Client: The target is an AlpA family transcriptional regulator from Pseudomonadota: MNPSNSGAPAQRESFLRLPAVEQQTGLKKSAIYAGAKVGRFPQPVRLSRRCVVWRDSEIQQWIAERVAASQAPNATNSGAMLK

The starting nanobody, numbered sequentially along its chain, is: QVQLVESGGGLVQAGGSLRLSCAVSGRTEKINWVGWFRQAPGKEREFVAGIFIRSDQTYVADSAKGRFTISRDNAKNSVYLQMDSLKPEDTALYYCAALDMNPDRSNNGPEMKVYWGQGTQVTVSS

Computed backbone of the complex, before any changes:
């Protein structure tokens, strides 16, 4: 069965290879893999022996969770560093 | 320093529509992601939708999928949240947040800096 035919919720997922992840995040390969290794960036998904991708939804959700956990808005809006 | 100003909130009847705007100004060249969040009284802050500035790749949370759309206008440095088919449970203070993901960072993963707006109230009456 084709996943698009499974009846799953609106599954227009974008699968991103490393160059696209680098473009979107501004991170380089070494930072992406180092982050994934220590749990500070989403894990890639292996589709085949030669194909490793990231789900855009997982990157978006990972960012959203870290942003939501940051301090509530303040009057200066000077920004807050996330770890 | 980056400033975000939300607008477009208000009172609307269920089934109605609103368009929120997030005007992003200041040193915006390193902003790579903008998202909308909301917080209703007594509830945790909830992610609504996000957009990567460089690719225009968007994502809408399940609670808003099919009803809300995020978009941007590069010429105006603005990000929009189109909210259709509004429900009373959509009542909340809506915030935009902008993310500076530091590309020169260590191999321990990305360092990120987040900027928040002050919020705009959306109230949906039954």
């Amino acid at each position: 069965m084709n996943p698009s035919n499974s009846g799953a919720p609106a599954q227009r997922e974008s699968f991103l290879r490393l160059p696209a992840v680098e473009q979107q995040t501004g991170l380089k390969k070494s930072a992406i893999y180092a982050g994934a290794k220590v749990g500070r960036f989403p894990q890639p998904v292996r589709l085949s022996r030669r194909c490793v991708v990231w789900r855009d939804s997982e990157i978006q959700q990972w960012i959203a969770e870290r942003v939501a956990a940051s301090q509530a808005p303040n009057a200066t809006n000077s920004g807050a560093m996330l770890k | 320093q980056v400033q975000l100003v939300e607008s477009g909130g208000g009172l609307v009847q269920a089934g109605g529509s609103l368009r929120l705007s997030c005007a992003v100004s200041g040193r915006t060249e390193k902003i790579n992601w903008v998202g909308w969040f909301r917080q209703a009284p007594g509830k945790e802050r909830e992610f609504v939708a996000g957009i990567f500035i460089r690719s225009d790749q968007t994502y809408v949370a399940d609670s808003a999928k099919g009803r809300f759309t995020i978009s941007r206008d590069n010429a105006k440095n603005s990000v929009y949240l189109q909210m259709d088919s509004l429900k009373p449970e959509d009542t909340a203070l809506y915030y935009c947040a902008a993310l500076d993901m530091n590309p020169d960072r260590s191999n321990n993963g990305p360092e990120m800096k987040v900027y928040w707006g002050q919020g705009t109230q959306v109230t949906v009456s039954s």

Consultant: All structures and effects on binding here are computed, not measured.

Client: What does N108->Y do? This CDR3 residue only grazes target R40.

Consultant: Predicted affinity is essentially unchanged, so the parent sequence stays. The tyrosine finds no steady partner. Elsewhere, binder Y59 and V60 reach target Q11, while binder P103 leaves target G26.

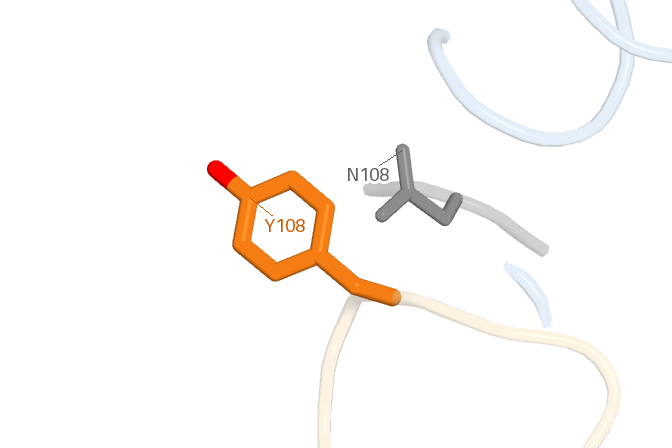
N108->Y, with the old side chain gray and the new one orange; target residues are blue in close-ups, but none is near enough to appear here. These views use one predicted model apiece and draw its polar contacts as dashes; the text goes by what most predictions agree on, which may be fewer bonds.

Client: And I51->P + N108->G? I51, in CDR2, lies at the edge of target Q60, and N108 near target R40.

Consultant: Predicted affinity falls sharply, and no reliable binding arrangement emerges. Proline may distort the strand leading into CDR2, though the two mutations cannot be separated.

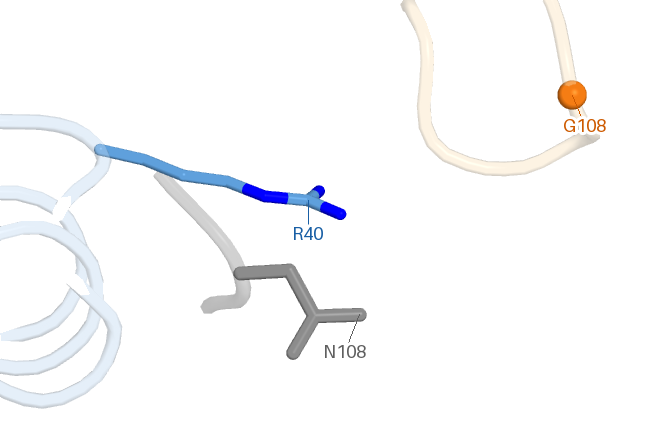
N108->G beside target R40.

Client: V114 in CDR3 rests against target V67. What about V114->N?

Consultant: That is expected to reduce affinity. Asparagine still touches V67 and adds a hydrogen bond to target S70, but that probably does not repay the cost of putting a polar amide against a hydrophobic side chain.

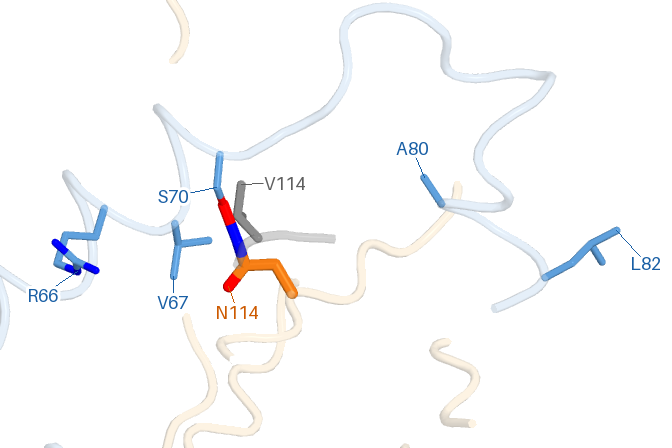
V114->N with target R66, V67 and S70.

Client: How does R54->Q fare? The CDR2 arginine just brushes target Q23.

Consultant: Predicted affinity holds about level, and the parent sequence is kept. Glutamine hydrogen-bonds to Q23 and binder Q57 to target D56, while binder P103 loses target G26. Exposed hydrogen bonds may gain little because water offers the same partners.

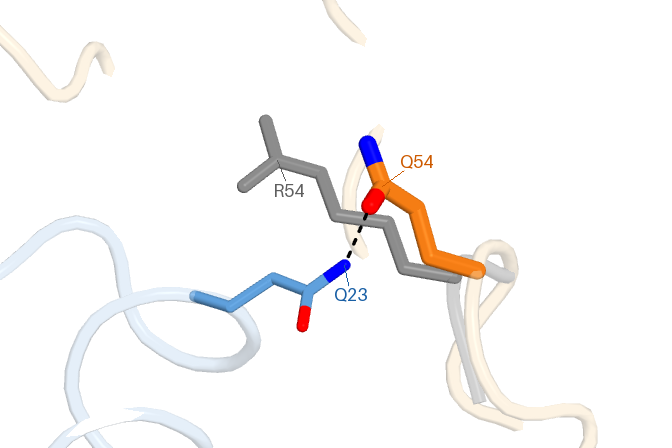
R54->Q beside target Q23.

Client: Consider Y59->N + Y115->N. Y59 in CDR2 lies against target S57, Q60 and Q61, hydrogen-bonding to Q61. Y115 in CDR3 has no stable contact.

Consultant: Predicted affinity is far lower, with no dependable model of the complex. Losing the broad ring at 59 is a plausible cause, although Y115 could matter for the nanobody's own structure.

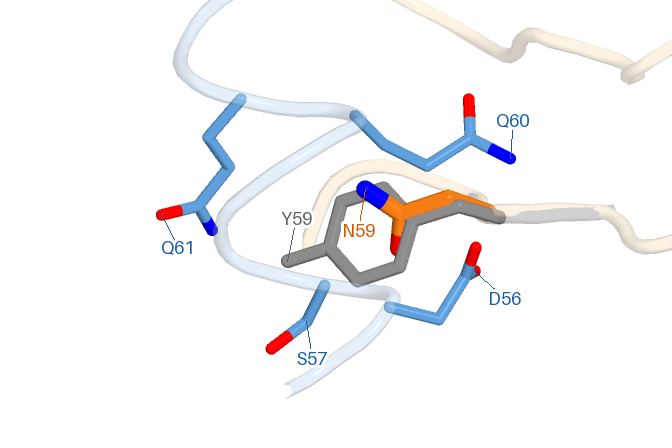
Y59->N with target S57, Q60 and Q61.

Client: What of F52->L + S55->K, both in CDR2? F52 nestles among target Q24, I59, Q60 and I63, and S55 hydrogen-bonds to Q24.

Consultant: The pair is expected to reduce affinity greatly, and the binder's placement becomes uncertain. Leucine may underfill the space the ring occupies, and lysine may be too long to replace serine's bond. Either could be responsible.

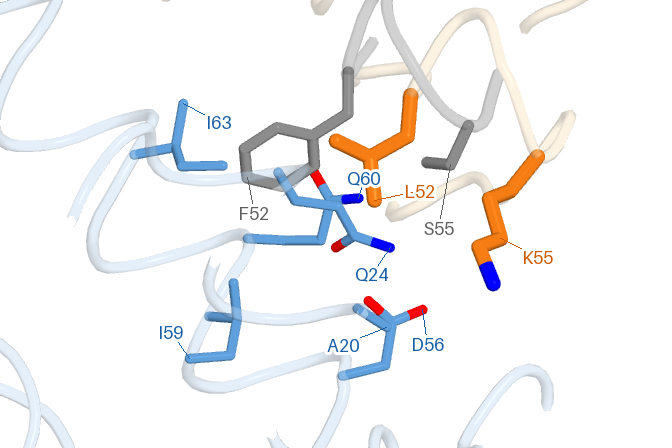
F52->L + S55->K with target Q24, I59, Q60 and I63.

Client: What happens with V114->W, at the contact with target V67?

Consultant: Predicted affinity drops steeply, leaving no credible docked structure. Tryptophan is hydrophobic but probably too bulky here. Together with the asparagine result, this suggests a need for a compact nonpolar side chain.

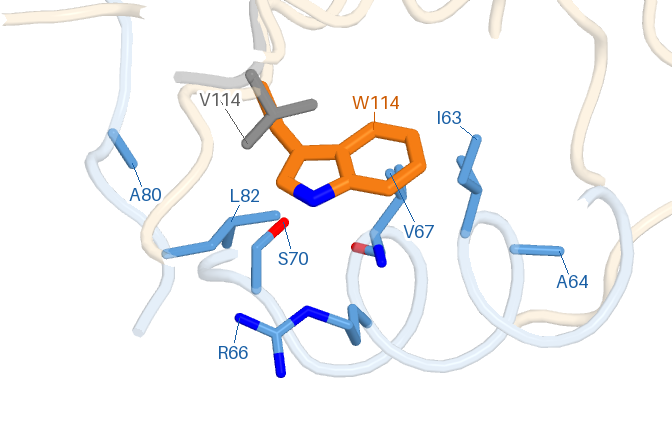
V114->W with target I63, R66, V67 and S70.

Client: And A97->M + N102->D in CDR3? A97 hardly reaches target V67, and N102 has no regular partner.

Consultant: Predicted affinity is much lower, and the complex cannot be modelled with confidence. Methionine might crowd the base of the loop, or the new charge might be unwelcome. The contacts do not settle it.

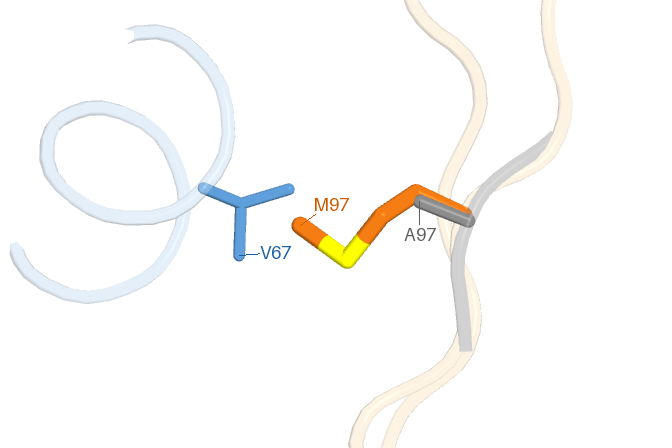
A97->M beside target V67.

Client: How about N107->G + N108->Y + M112->Y in CDR3? N107 makes no steady contact, N108 skims target R40, and M112 leans on target R66.

Consultant: Predicted affinity rises, and this mutant becomes the parent sequence. Y112 keeps R66, touches target T25 and hydrogen-bonds to its backbone, and pairs its own backbone with target L82. Binder V60 and K65 also reach target Q11. G107 and Y108 have no steady partners, so Y112 is the likeliest contributor, though it is not isolated.

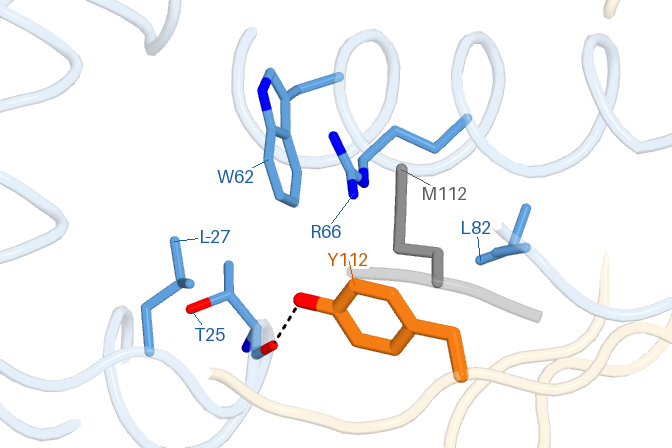
M112->Y with target T25, R66 and L82.

Client: What about Q57->Y + D104->Y? Q57 in CDR2 hydrogen-bonds to target S14, touches target D56 and bonds through its backbone to target Q60. D104 in CDR3 has no lasting contact.

Consultant: A large fall in affinity is predicted. Y57 keeps D56 and Q60 and reaches target L16, but loses the hydrogen bond to S14. Y104 engages target K28, while binder L99 loses target I63 and binder K65 loses target Q11. The new ring contacts apparently fail to replace what is lost.

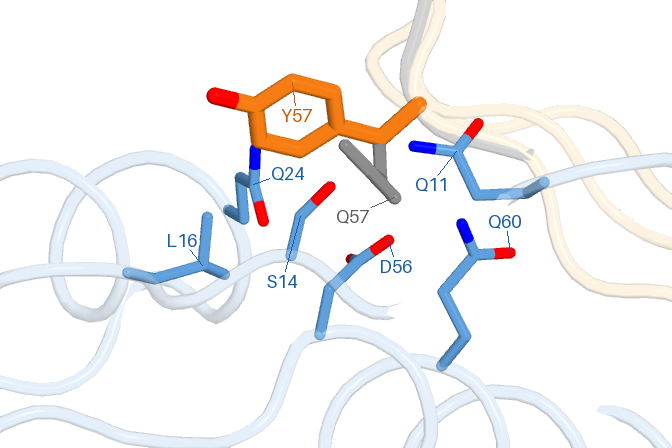
Q57->Y with target S14, L16, D56 and Q60.

Client: Take N32->I + S55->K + Y115->T. N32 in CDR1 hydrogen-bonds to the backbone of target Q24, S55 also bonds to Q24, and Y115 has no steady partner.

Consultant: These are expected to reduce affinity. The binder shifts, I32 rests on target T25, K55 only skims Q24 and its surroundings, and T115 stays unengaged. Both hydrogen bonds to Q24 disappear, which suggests this patch suits short polar side chains.

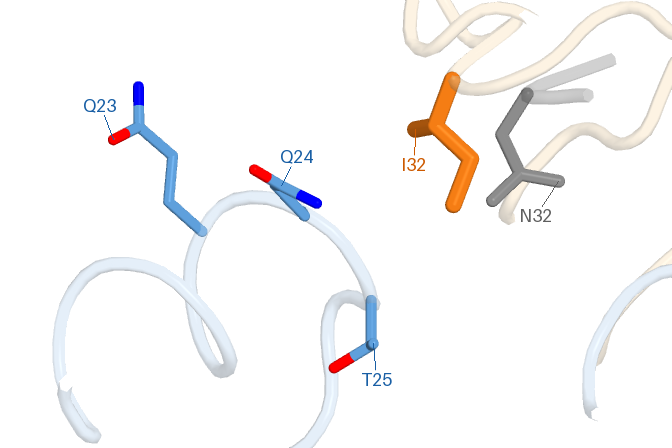
N32->I with target Q23, Q24 and T25.

Client: What does N102->S do on its own? The asparagine has no consistent contact with the target.

Consultant: It is expected to enhance affinity, and it joins the parent sequence. Serine barely reaches target L27, but the binder repositions. Its N32 switches its bond from the backbone of target Q24 to that of T25, its P110 bonds through the backbone to target R40, and its W33 leaves target A64 and V67. The benefit is probably indirect, through the shape of CDR3.

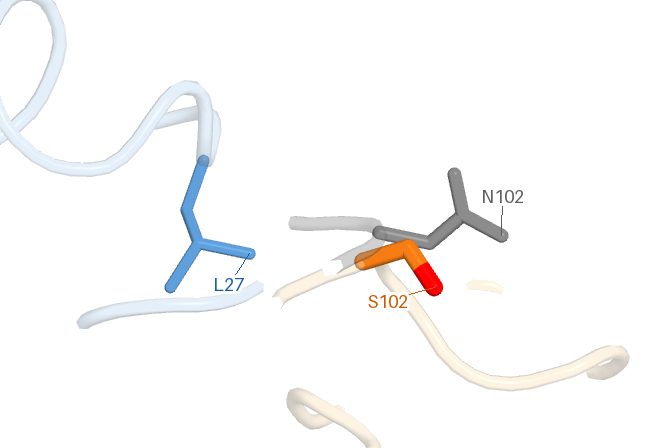
N102->S beside target L27.

Client: And F52->Y + Y112->R? F52 sits among target Q24, I59, Q60 and I63. Y112 now contacts target R40, W62 and L82, with hydrogen bonds to the backbones of R40 and L82.

Consultant: Predicted affinity falls a long way. In a shifted complex, Y52 bonds to Q24 but loses I59, and binder S55 loses Q24. R112 has just a bond to the backbone of target T25. The hydroxyl may disturb a snug site, and arginine may be repelled by target R40 and R66.

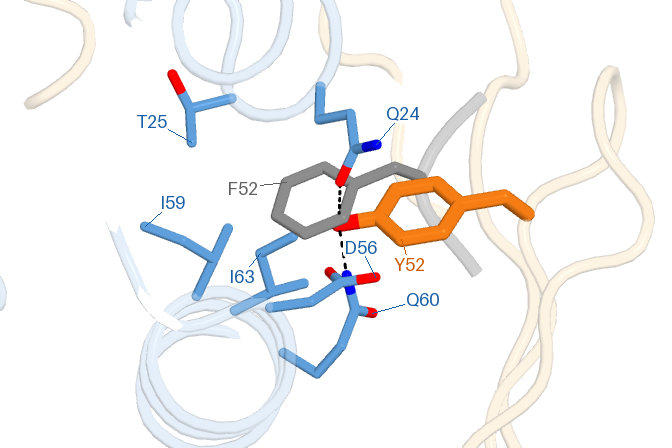
F52->Y with target Q24, I59, Q60 and I63.

Client: How does R54->E + Y59->L + E111->D compare? R54 is at the fringe of target Q23, Q24 and G26. Y59 covers target S57, Q60 and Q61, and E111 in CDR3 touches target M81.

Consultant: Predicted affinity is far lower. E54 bonds to Q23, L59 loses S57 and the hydrogen bond to Q61, and D111 loses M81. The binder moves, taking its F37 off target A64 and its F52 off target I59. Leucine may be a poor substitute for tyrosine, but the other mutations could contribute.

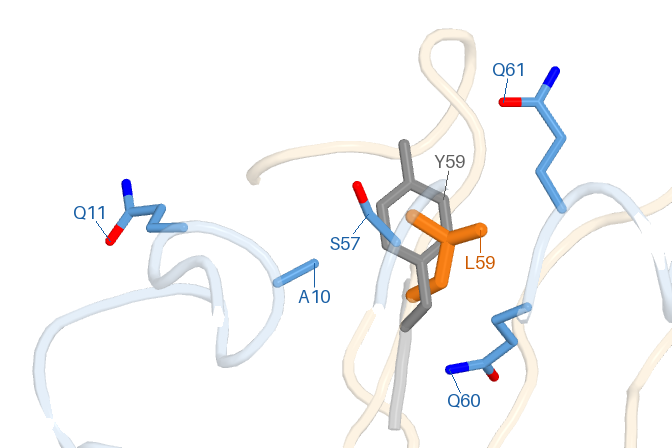
Y59->L with target S57, Q60 and Q61.

Client: What about Y59->W + A97->V + Y112->R? Y59 lies across target S57, Q60 and Q61, A97 is marginally near target V67, and Y112 contacts target R40, W62 and L82.

Consultant: The combination is expected to reduce affinity severely, and it yields no trustworthy binding geometry. Each position has featured in another poor mutant, always alongside other mutations. Added bulk at 59 or 97 and the loss of the ring at 112 are all possible causes.

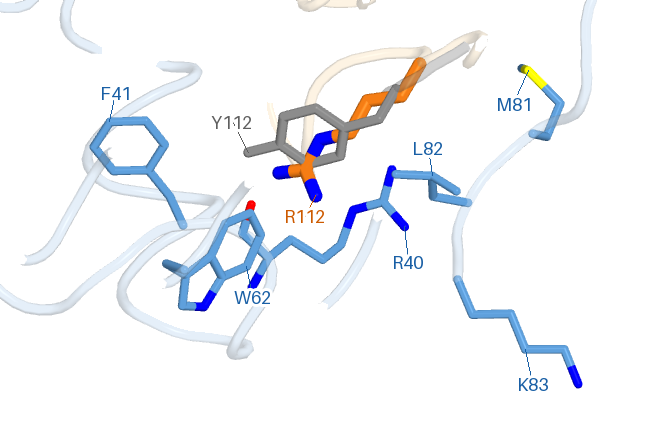
Y112->R with target R40, W62 and L82.

Client: And G50->S + V114->A? G50 in CDR2 only grazes target Q60. V114 touches target V67 and L82 and pairs backbones with target A80.

Consultant: Predicted affinity is lower. S50 has no steady contact, and A114 scarcely reaches target V67 and S70. As the binder shifts, its W33 loses a hydrogen bond to Q60 and its F52 loses target I59. Alanine is probably too small, though serine may share the blame.

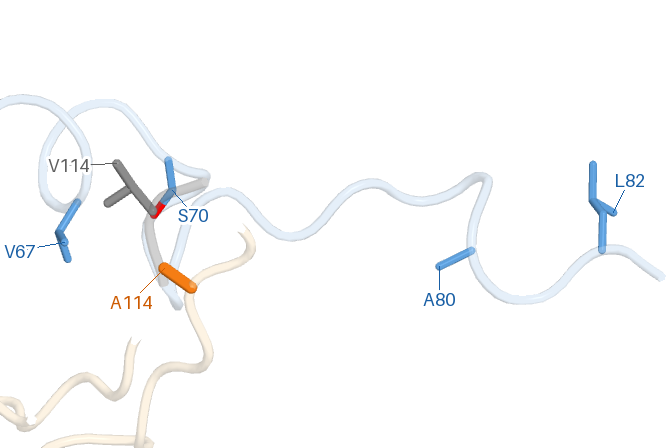
V114->A with target V67, S70, A80 and L82.

Client: What do P103->S + P110->V do in CDR3? P103 lightly touches target L27 and A31. P110 contacts target L27, G35, R40 and F41, with a backbone bond to R40.

Consultant: Predicted affinity rises, so both are carried forward. S103 rests against target K28 and hydrogen-bonds to its backbone, while V110 keeps only L27. Binder G107 gains a backbone bond to target S30, and binder M101 reaches target W62, although binder Y112 loses R40. Removing two prolines may let the loop settle differently, but neither mutation can be credited alone.

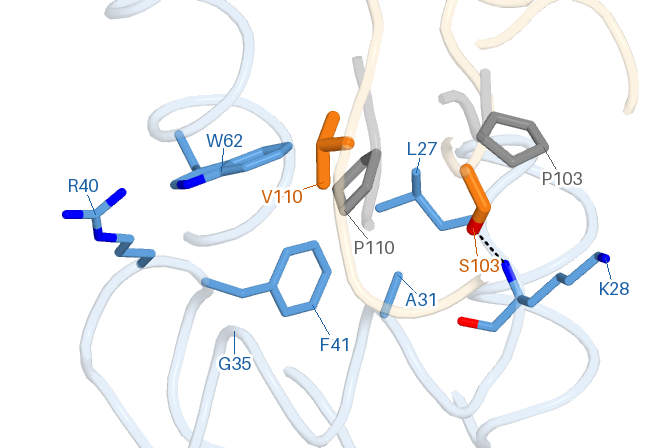
P103->S + P110->V with target L27, K28, A31 and R40.

Client: Which design is best overall?

Consultant: That last mutant, whose predicted affinity is far higher than at the start and whose interface is confidently modelled. It carries N102->S + P103->S + N107->G + N108->Y + P110->V + M112->Y, all in CDR3: QVQLVESGGGLVQAGGSLRLSCAVSGRTEKINWVGWFRQAPGKEREFVAGIFIRSDQTYVADSAKGRFTISRDNAKNSVYLQMDSLKPEDTALYYCAALDMSSDRSGYGVEYKVYWGQGTQVTVSS

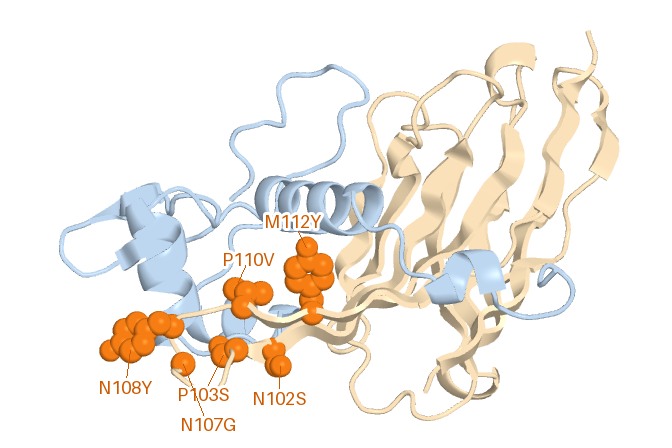
The final complex, with the target pale blue, the binder pale orange and the mutated side chains as orange spheres.

Client: So what does this target want from a binder?

Consultant: The predictions favor nonpolar cover for the target helix bearing I59, I63, A64 and V67, supplied by binder W33, F37, F47, F52, L99, V114 and W116. Position 114 has the clearest preference: valine fares better than a polar or a bulky replacement. The case for phenylalanine at 52 and tyrosine at 59, over target Q60 and Q61, rests on combined mutations.

Around that core, the predictions favor neutral hydrogen-bonding side chains: binder N32 for the backbone of target T25, S55 for target Q24, and Q57 for target S14. In CDR3 they favor serine at 102 and, as parts of combinations, serine at 103 by target K28, glycine and tyrosine at 107 and 108 by target S30, valine at 110 on target L27, and tyrosine at 112 on target R66.

They disfavor mutants carrying proline at 51, lysine at 55, extra bulk at 97 or arginine at 112, though none of these is isolated. An added hydrogen bond is not enough to raise predicted affinity. The modelled gains come from reshaping CDR3 while keeping the CDR1, CDR2 and framework side chains.